# Nanobody designs against a Brevundimonas BLUF domain-containing protein

Target sequence: MTSPIERIVYRSDAVALSEGPIDVSGIVSTSVRNNAKRRVTGALALRDGTFVQVLEGDPEVLTALLETLEGDDRHRNVRVLARWPVQAQLFMGWAMALVDTRGLSAHHSKLLTQTGSGAQVTGVMIDLASARLGSMI

Starting nanobody, numbered sequentially along the chain: EVQLVESGGGLVQPGGSLTLSCAASGFTFRRFFSAWYRQAPGKKRELVAGINFFGNTNYMDSVKGRFTISRDNAKNSVYLQMNSLRAEDTAVYYCATTFVKDYLPHDVWGQGTLVTVSS

This is the structural model for those sequences.
């Protein structure tokens, strides 16, 4: 039997663990480990001090995961942009894709980190991830 | 206007093979996510196979090793090769596609094609 699938999009403020760089790899590693076991897929971006994350999976699993993420010291001010039912996991095959934001226009950066809806943020994340993978396929 | 055109359904004997096709038209987008779903009478719709924007695939457990999803981006088409068909595979098969336009995902469904596996 197939359970319903939801998508959550949230933003948060990145926190450096020391006076050094933000620990993106640690967040990615934790997400990959936990998400694969629970059939969660998604993408993570960091731009201008803001984390943006798309998560897809079973609603109850996503609720528990969001609670875990809200307690993670590597970011603060977690704010959910949107949570809605979806037909499919668009990032399947990726327990957590790290999205490269280099070269992003000021307009698209603003959509990603400030003004975009959950759907718009999802679309930006797909486009960015797809552009990097096109040369490897 | 975006449309999905499904083909390839029909009547086949157990152990036989069919290829389902799903062609997307009415847009010029470069990438899409596609999936095949099926619904048998009196049952809930279930995901059979999917292929995402990046080329990754997944399958429901009961069809692994028998069914193969593939995509031809030049033709905006997705295929489901179904081998070693069983009576339990009898269902209406639906193609669903998600594409990104102007940074928004859009979902489209086909009308379905009937696959009947019967001796």
């Amino acid at each position: 039997m197939t359970s319903p699938i939801e998508r959550i999009v949230y933003r948060s403020d990145a926190v450096a663990l020391s006076e050094g760089p933000i620990d993106v790899s640690g967040i990615v590693s934790t997400s990959v480990r936990n998400n694969a076991k629970r059939r969660v897929t998604g993408a993570l971006a960091l731009r201008d001090g803001t984390f943006v994350q798309v998560l897809e999976g079973d609603p109850e699993v996503l609720t528990a995961l969001l609670e875990t993420l809200e307690g993670d010291d590597r970011h603060r001010n977690v704010r959910v942009l949107a949570r809605w039912p979806v037909q499919a996991q668009l990032f399947m095959g990726w327990a957590m894709a790290l999205v490269d934001t280099r070269g992003l226009s000021a307009h698209h950066s603003k959509l990603l980190t400030q003004t975009g809806s959950g759907a718009q943020v999802t679309g930006v994340m797909i486009d960015l991830a797809s552009a990097r993978l096109g040369s490897m396929i | 206007e975006v449309q999905l055109v499904e083909s390839g359904g029909g009547l086949v004997q157990p152990g036989g093979s069919l290829t389902l096709s799903c062609a997307a038209s009415g847009f010029t987008f470069r990438r899409f996510f596609s999936a095949w779903y099926r619904q048998a009478p009196g049952k809930k719709r279930e995901l059979v196979a999917g292929i995402n924007f990046f080329g990754n695939t997944n399958y429901m457990d009961s069809v692994k090793g028998r069914f193969t999803i593939s995509r031809d981006n030049a033709k905006n088409s997705v295929y489901l090769q179904m081998n070693s068909l069983r009576a339990e595979d009898t269902a209406v098969y639906y193609c669903a596609t998600t594409f990104v336009k102007d940074y928004l995902p859009h979902d489209v469904w086909g009308q379905g094609t009937l696959v009947t596996v019967s001796s």

All structures and outcomes here are a model's predictions, and none was measured in the lab.

## The loops around target residues 87–93

The first design carried F33L in CDR1, where Phe33 had packed against target loop residues Ala88, Leu90 and Met92. When it came to this mutation, predicted binding got worse. The model could not place the nanobody reliably; leucine may have been too small to cover that hydrophobic patch.

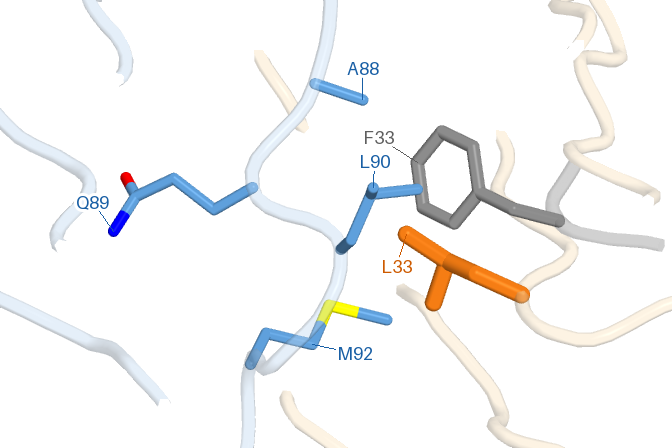
F33L near target Ala88, Leu90 and Met92, with the old side chain gray, the new one orange and target residues blue. In every panel, a dashed line is a polar contact in that particular model; the text goes by what most predictions agree on, which may be fewer bonds.

D107S changed a CDR3 aspartate that lay against target Gln87. Carrying it, the modelled complex appeared less stable than the incumbent, still the starting design. No dependable pose emerged, though serine's shorter reach or lack of charge could have mattered.

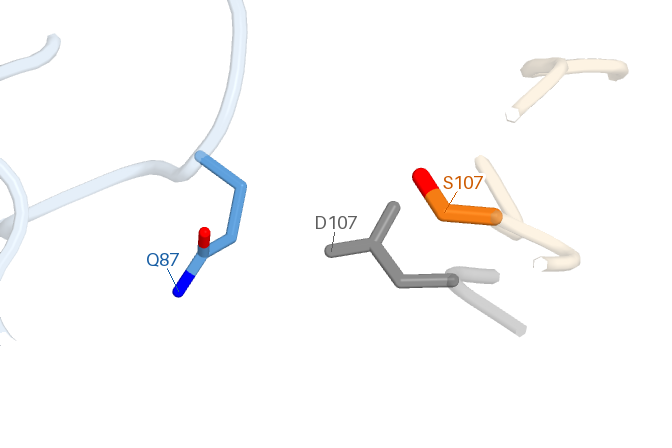
D107S beside target Gln87.

F53L/N56R altered CDR2, where Phe53 had touched target Leu90 and Ile126, and Asn56 target Gly93. Given this pair, the model expected diminished binding. The binding geometry was uncertain, and the loss of a ring could not be separated from the addition of a charge.

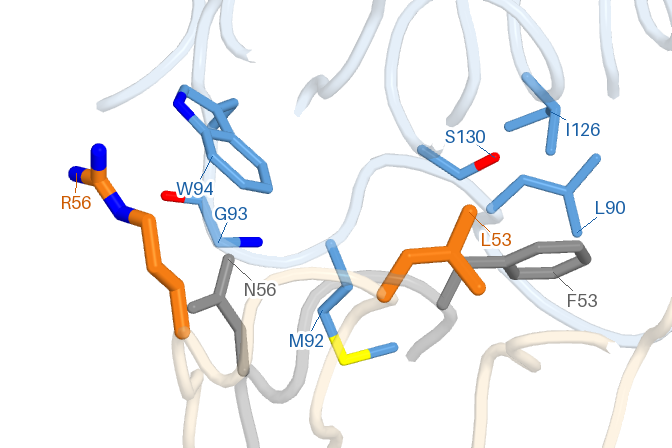
F53L/N56R with target Leu90, Gly93 and Ile126.

R30N replaced a CDR1 arginine that had no steady contact with the target. According to the model, it likely enhanced binding, and this design became the incumbent. Asn30 made no steady contact either, but binder Phe32 now met target Leu90 and Phe91, and binder Asn52 gained a hydrogen bond to the Leu90 backbone. The benefit was probably indirect, perhaps through a resettling of CDR1.

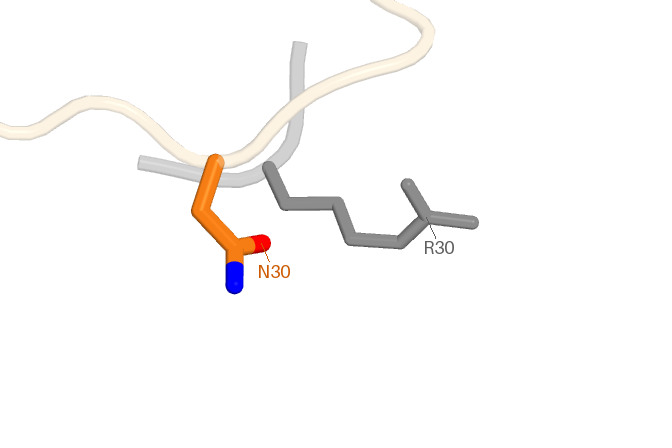
R30N, with no target residue close enough to draw.

## Contacts with the target helices and Met92

F53H/P105R changed Phe53, now resting on target Ser130, and CDR3's Pro105, which grazed target Ala119, Thr122, Gly123 and Ile126. With these mutations, predicted binding got much worse. The model settled on no clear arrangement. Arginine may have crowded the helix or loosened a loop that proline had stiffened, although the more polar histidine could also have contributed.

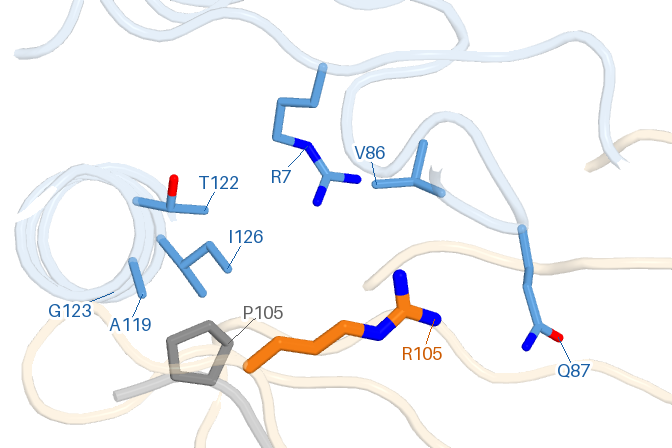
P105R laid onto the earlier design's pose, near target Ala119, Thr122, Gly123 and Ile126.

In N58Q/V100L, the old Asn58 had touched target Met92, and Val100 target Gly123, Ile126 and Asp127. Carrying both mutations, the predicted complex appeared less stable than the incumbent. Gln58 kept Met92 and added a hydrogen bond to the target Gln89 backbone, while Leu100 lost Ile126. Despite some gains elsewhere, binder Phe33 and Asn52 stopped packing against Met92, and binder Phe32 left target Phe91. The longer side chains may have shifted the nanobody on the target loop.

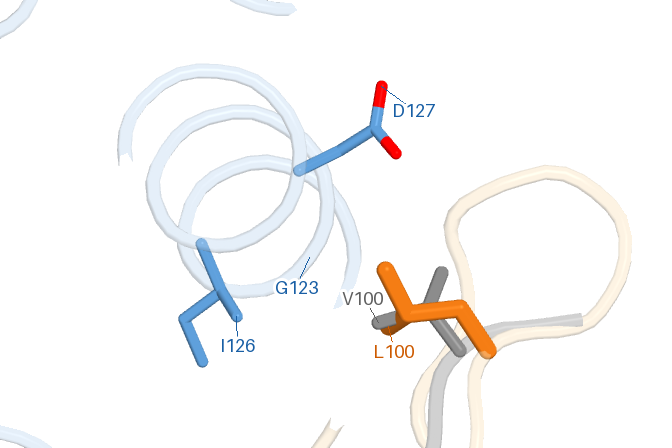
V100L against target Gly123, Ile126 and Asp127.

F54I/Y103H replaced two aromatics: Phe54 had contacted target Trp94, Ala129 and Leu133, and Tyr103 target His107, His108 and Leu111. Given these changes, the model expected greatly diminished binding. It offered no trustworthy pose, but either smaller side chain could have left its patch poorly covered.

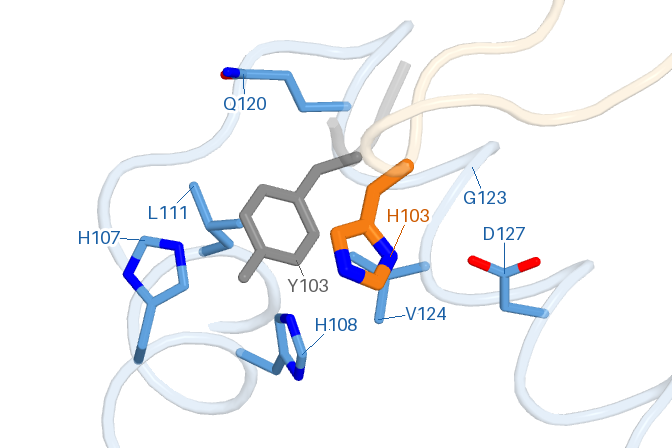
Y103H near target His107, His108 and Leu111.

F33M/F54I combined the same Phe54 replacement with a change to Phe33, which sat on target Ala88, Leu90 and Met92. By the model's account, the pair likely weakened binding a great deal. New contacts could not be assigned. Both replacements were hydrophobic, suggesting that ring shape or size mattered at one or both positions.

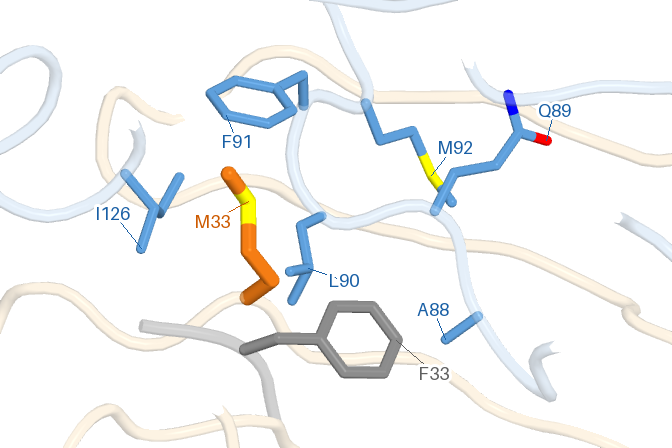
F33M near target Ala88, Leu90 and Met92.

## CDR2 and its neighbours along target residues 88–94

N56F/N58K replaced Asn56, which had hydrogen-bonded to the target Met92 backbone and touched Met92 and Gly93, and Asn58, another neighbour of Met92. For this pair, predicted binding stayed about where it was, and the incumbent was kept. Both new residues preserved the packing, but Phe56 could not form the hydrogen bond. Its larger nonpolar surface may have offset that loss.

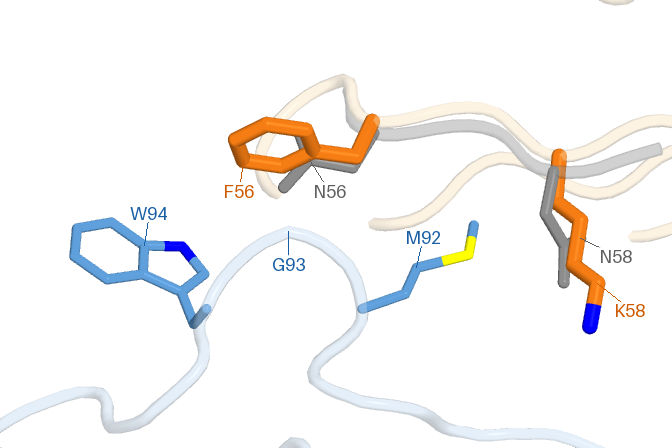
N56F/N58K along target Met92, Gly93 and Trp94.

F53I/N56F again replaced the asparagine on target Met92 and Gly93, this time along with Phe53 on target Ser130. Carrying these, the modelled complex appeared more stable than the incumbent, and both mutations were kept. Ile53 touched target Ser130 and Leu133, while Phe56 spanned target Met92, Gly93 and Trp94. Broader hydrophobic packing was a plausible reason, though neither mutation was tested alone.

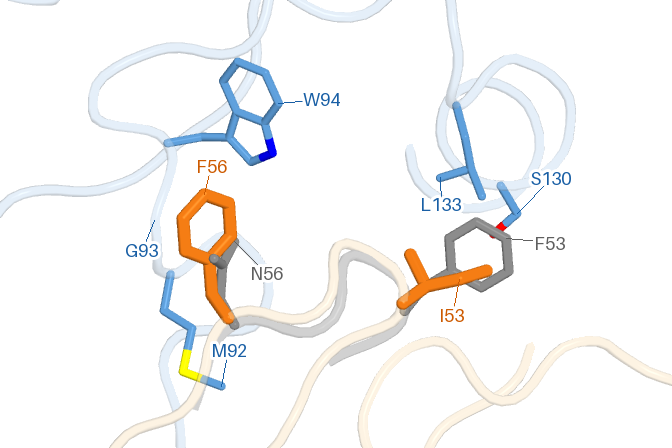
F53I/N56F with target Met92, Gly93, Trp94, Ser130 and Leu133.

F33L/F56N exchanged the binder rings lying on target Ala88, Leu90 and Met92 and on target Met92, Gly93 and Trp94, respectively. Given both, the model expected much weaker binding. It could not dock the nanobody with confidence. F33L had already hurt alone, and restoring Asn56 may have added to the cost.

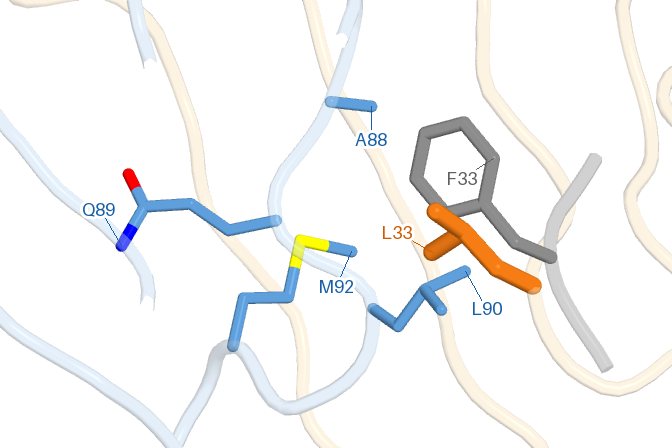
F33L beside target Ala88, Leu90 and Met92.

N52D changed the asparagine that hydrogen-bonded to the backbone of target Leu90 and Met92. From what the model said, it likely diminished binding sharply. No reliable structure resulted. Aspartate has nearly the same shape but is charged and lacks the amide's hydrogen-bond donor, so it would probably pair poorly with backbone carbonyls.

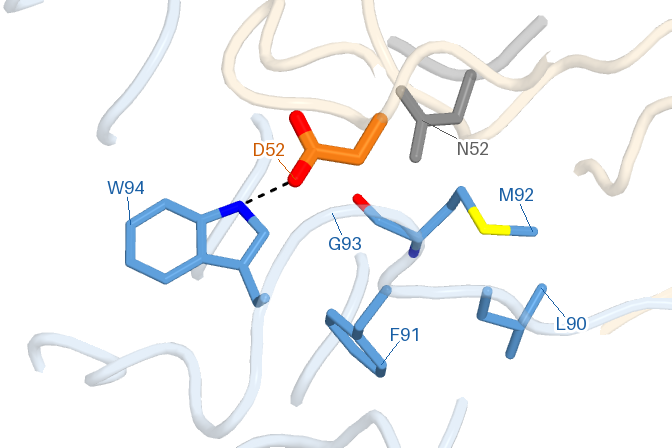
N52D beside the target loop from Leu90 to Trp94.

## CDR3 and the surrounding aromatics

F33W/V100F enlarged Phe33, on target Ala88, Leu90 and Met92, and Val100, on target Gly123, Ile126 and Asp127. When it came to this pair, predicted binding got far worse. The nanobody's placement was unresolved, but crowding at either site was plausible.

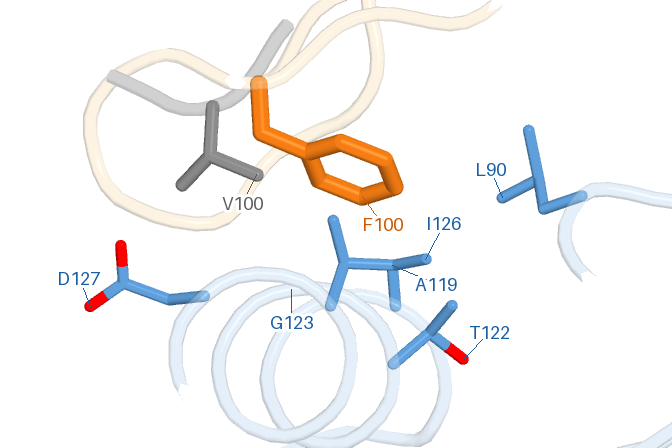
V100F near target Gly123, Ile126 and Asp127.

N58R/L104A changed Asn58, against target Met92, and Leu104, against target Ala119 and Gln120. With both, the computed complex appeared more stable than the incumbent, which this design replaced. Arg58 and Ala104 kept the same partners. Binder Phe32 traded target Leu90 and Phe91 for Asp127, binder Phe33 lost Leu90, and binder Phe54 gained target Ile126 and Ser130. This suggested a shift toward the helix, which could not be credited to either mutation individually.

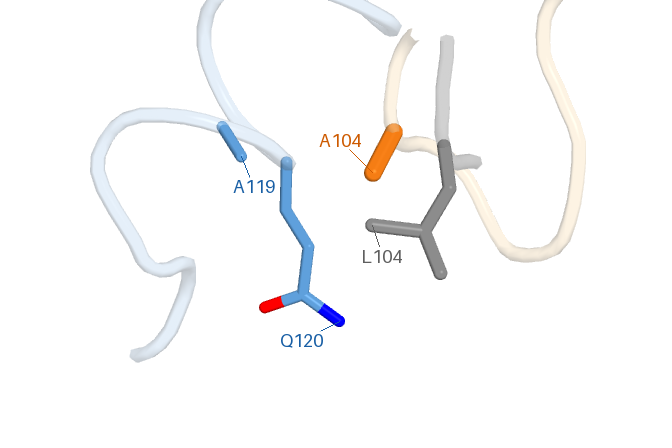
L104A against target Ala119 and Gln120.

F32W enlarged the CDR1 ring now touching target Ile126 and Asp127. Given tryptophan there, the model expected strongly diminished binding. Trp32 kept those partners, added target Leu90 and Gly123, and hydrogen-bonded to Asp127. However, binder Thr98, Val100 and Tyr103 lost target Leu90, Gly123 and Val124, respectively. The larger ring seemed to gain its contacts at CDR3's expense.

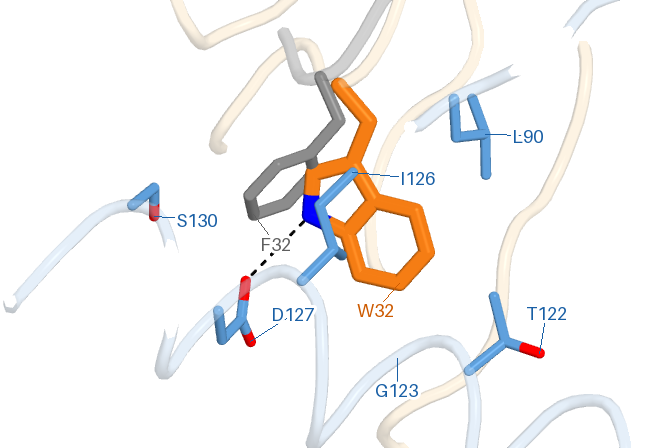
F32W among target Leu90, Gly123, Ile126 and Asp127.

F56M replaced the ring lying across target Met92, Gly93 and Trp94. In the model's view, it likely weakened binding greatly. Without a credible pose the cause was uncertain, but flexible methionine may have been a poor substitute for a flat aromatic face.

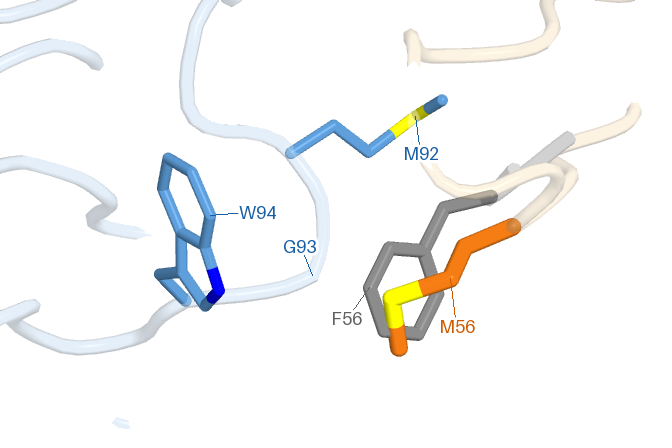
F56M near target Met92, Gly93 and Trp94.

Y103I changed the tyrosine that hydrogen-bonded to target His107 and also touched target His108, Leu111, Gln120 and Val124. With isoleucine, predicted binding got much worse. The new contacts were undetermined, but isoleucine has no hydroxyl and probably could not span the same helical surface.

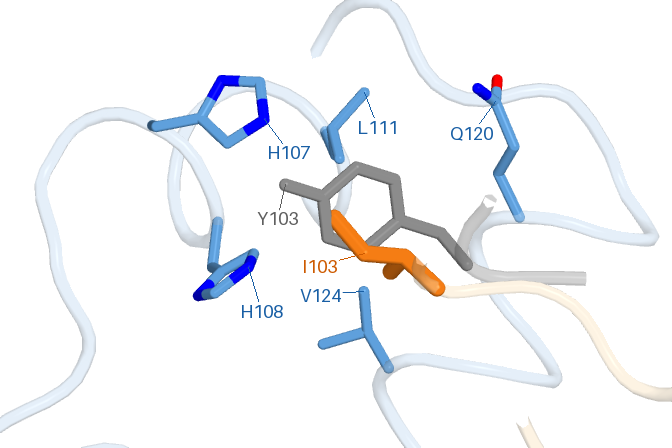
Y103I near target His107, His108, Leu111, Gln120 and Val124.

## The whole interface

The best design carried R30N/F53I/N56F/N58R/L104A. It was predicted to bind far better than the start, with moderate confidence in its modelled interface.

Final sequence: EVQLVESGGGLVQPGGSLTLSCAASGFTFNRFFSAWYRQAPGKKRELVAGINIFGFTRYMDSVKGRFTISRDNAKNSVYLQMNSLRAEDTAVYYCATTFVKDYAPHDVWGQGTLVTVSS

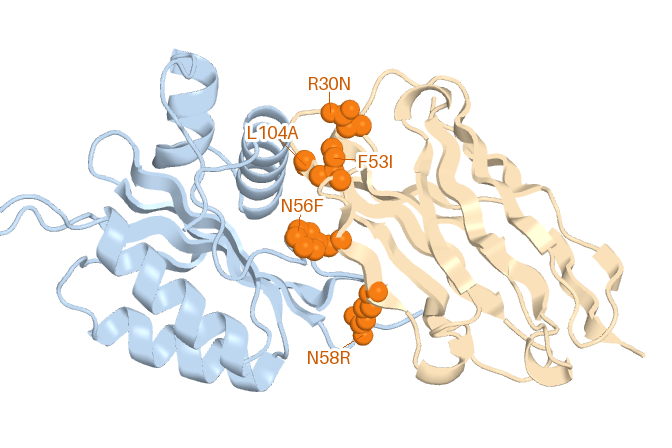
The final complex, with the target pale blue, the binder pale orange and side chains that differ from the start as orange spheres.

Along the target's Ala88–Trp94 loop, the predictions favored a binder with Asn52 for backbone hydrogen bonds and phenylalanines at 33 and 56. Phe54 bridged that loop and a helix, though it was only tested in pairs. Against the helices, they favored binder Tyr103 and Phe32, and more tentatively the compact Val100, Ala104 and Pro105. Ile53 and Arg58 arrived in favorable pairs, Asn30 seemed to help indirectly, and Asp107 was preferred to serine.

The predictions argued against a negative charge at binder position 52, aliphatic replacements for the rings at 33, 56 and 103, and extra bulk at 32 and probably 100, where larger side chains came with lost contacts elsewhere.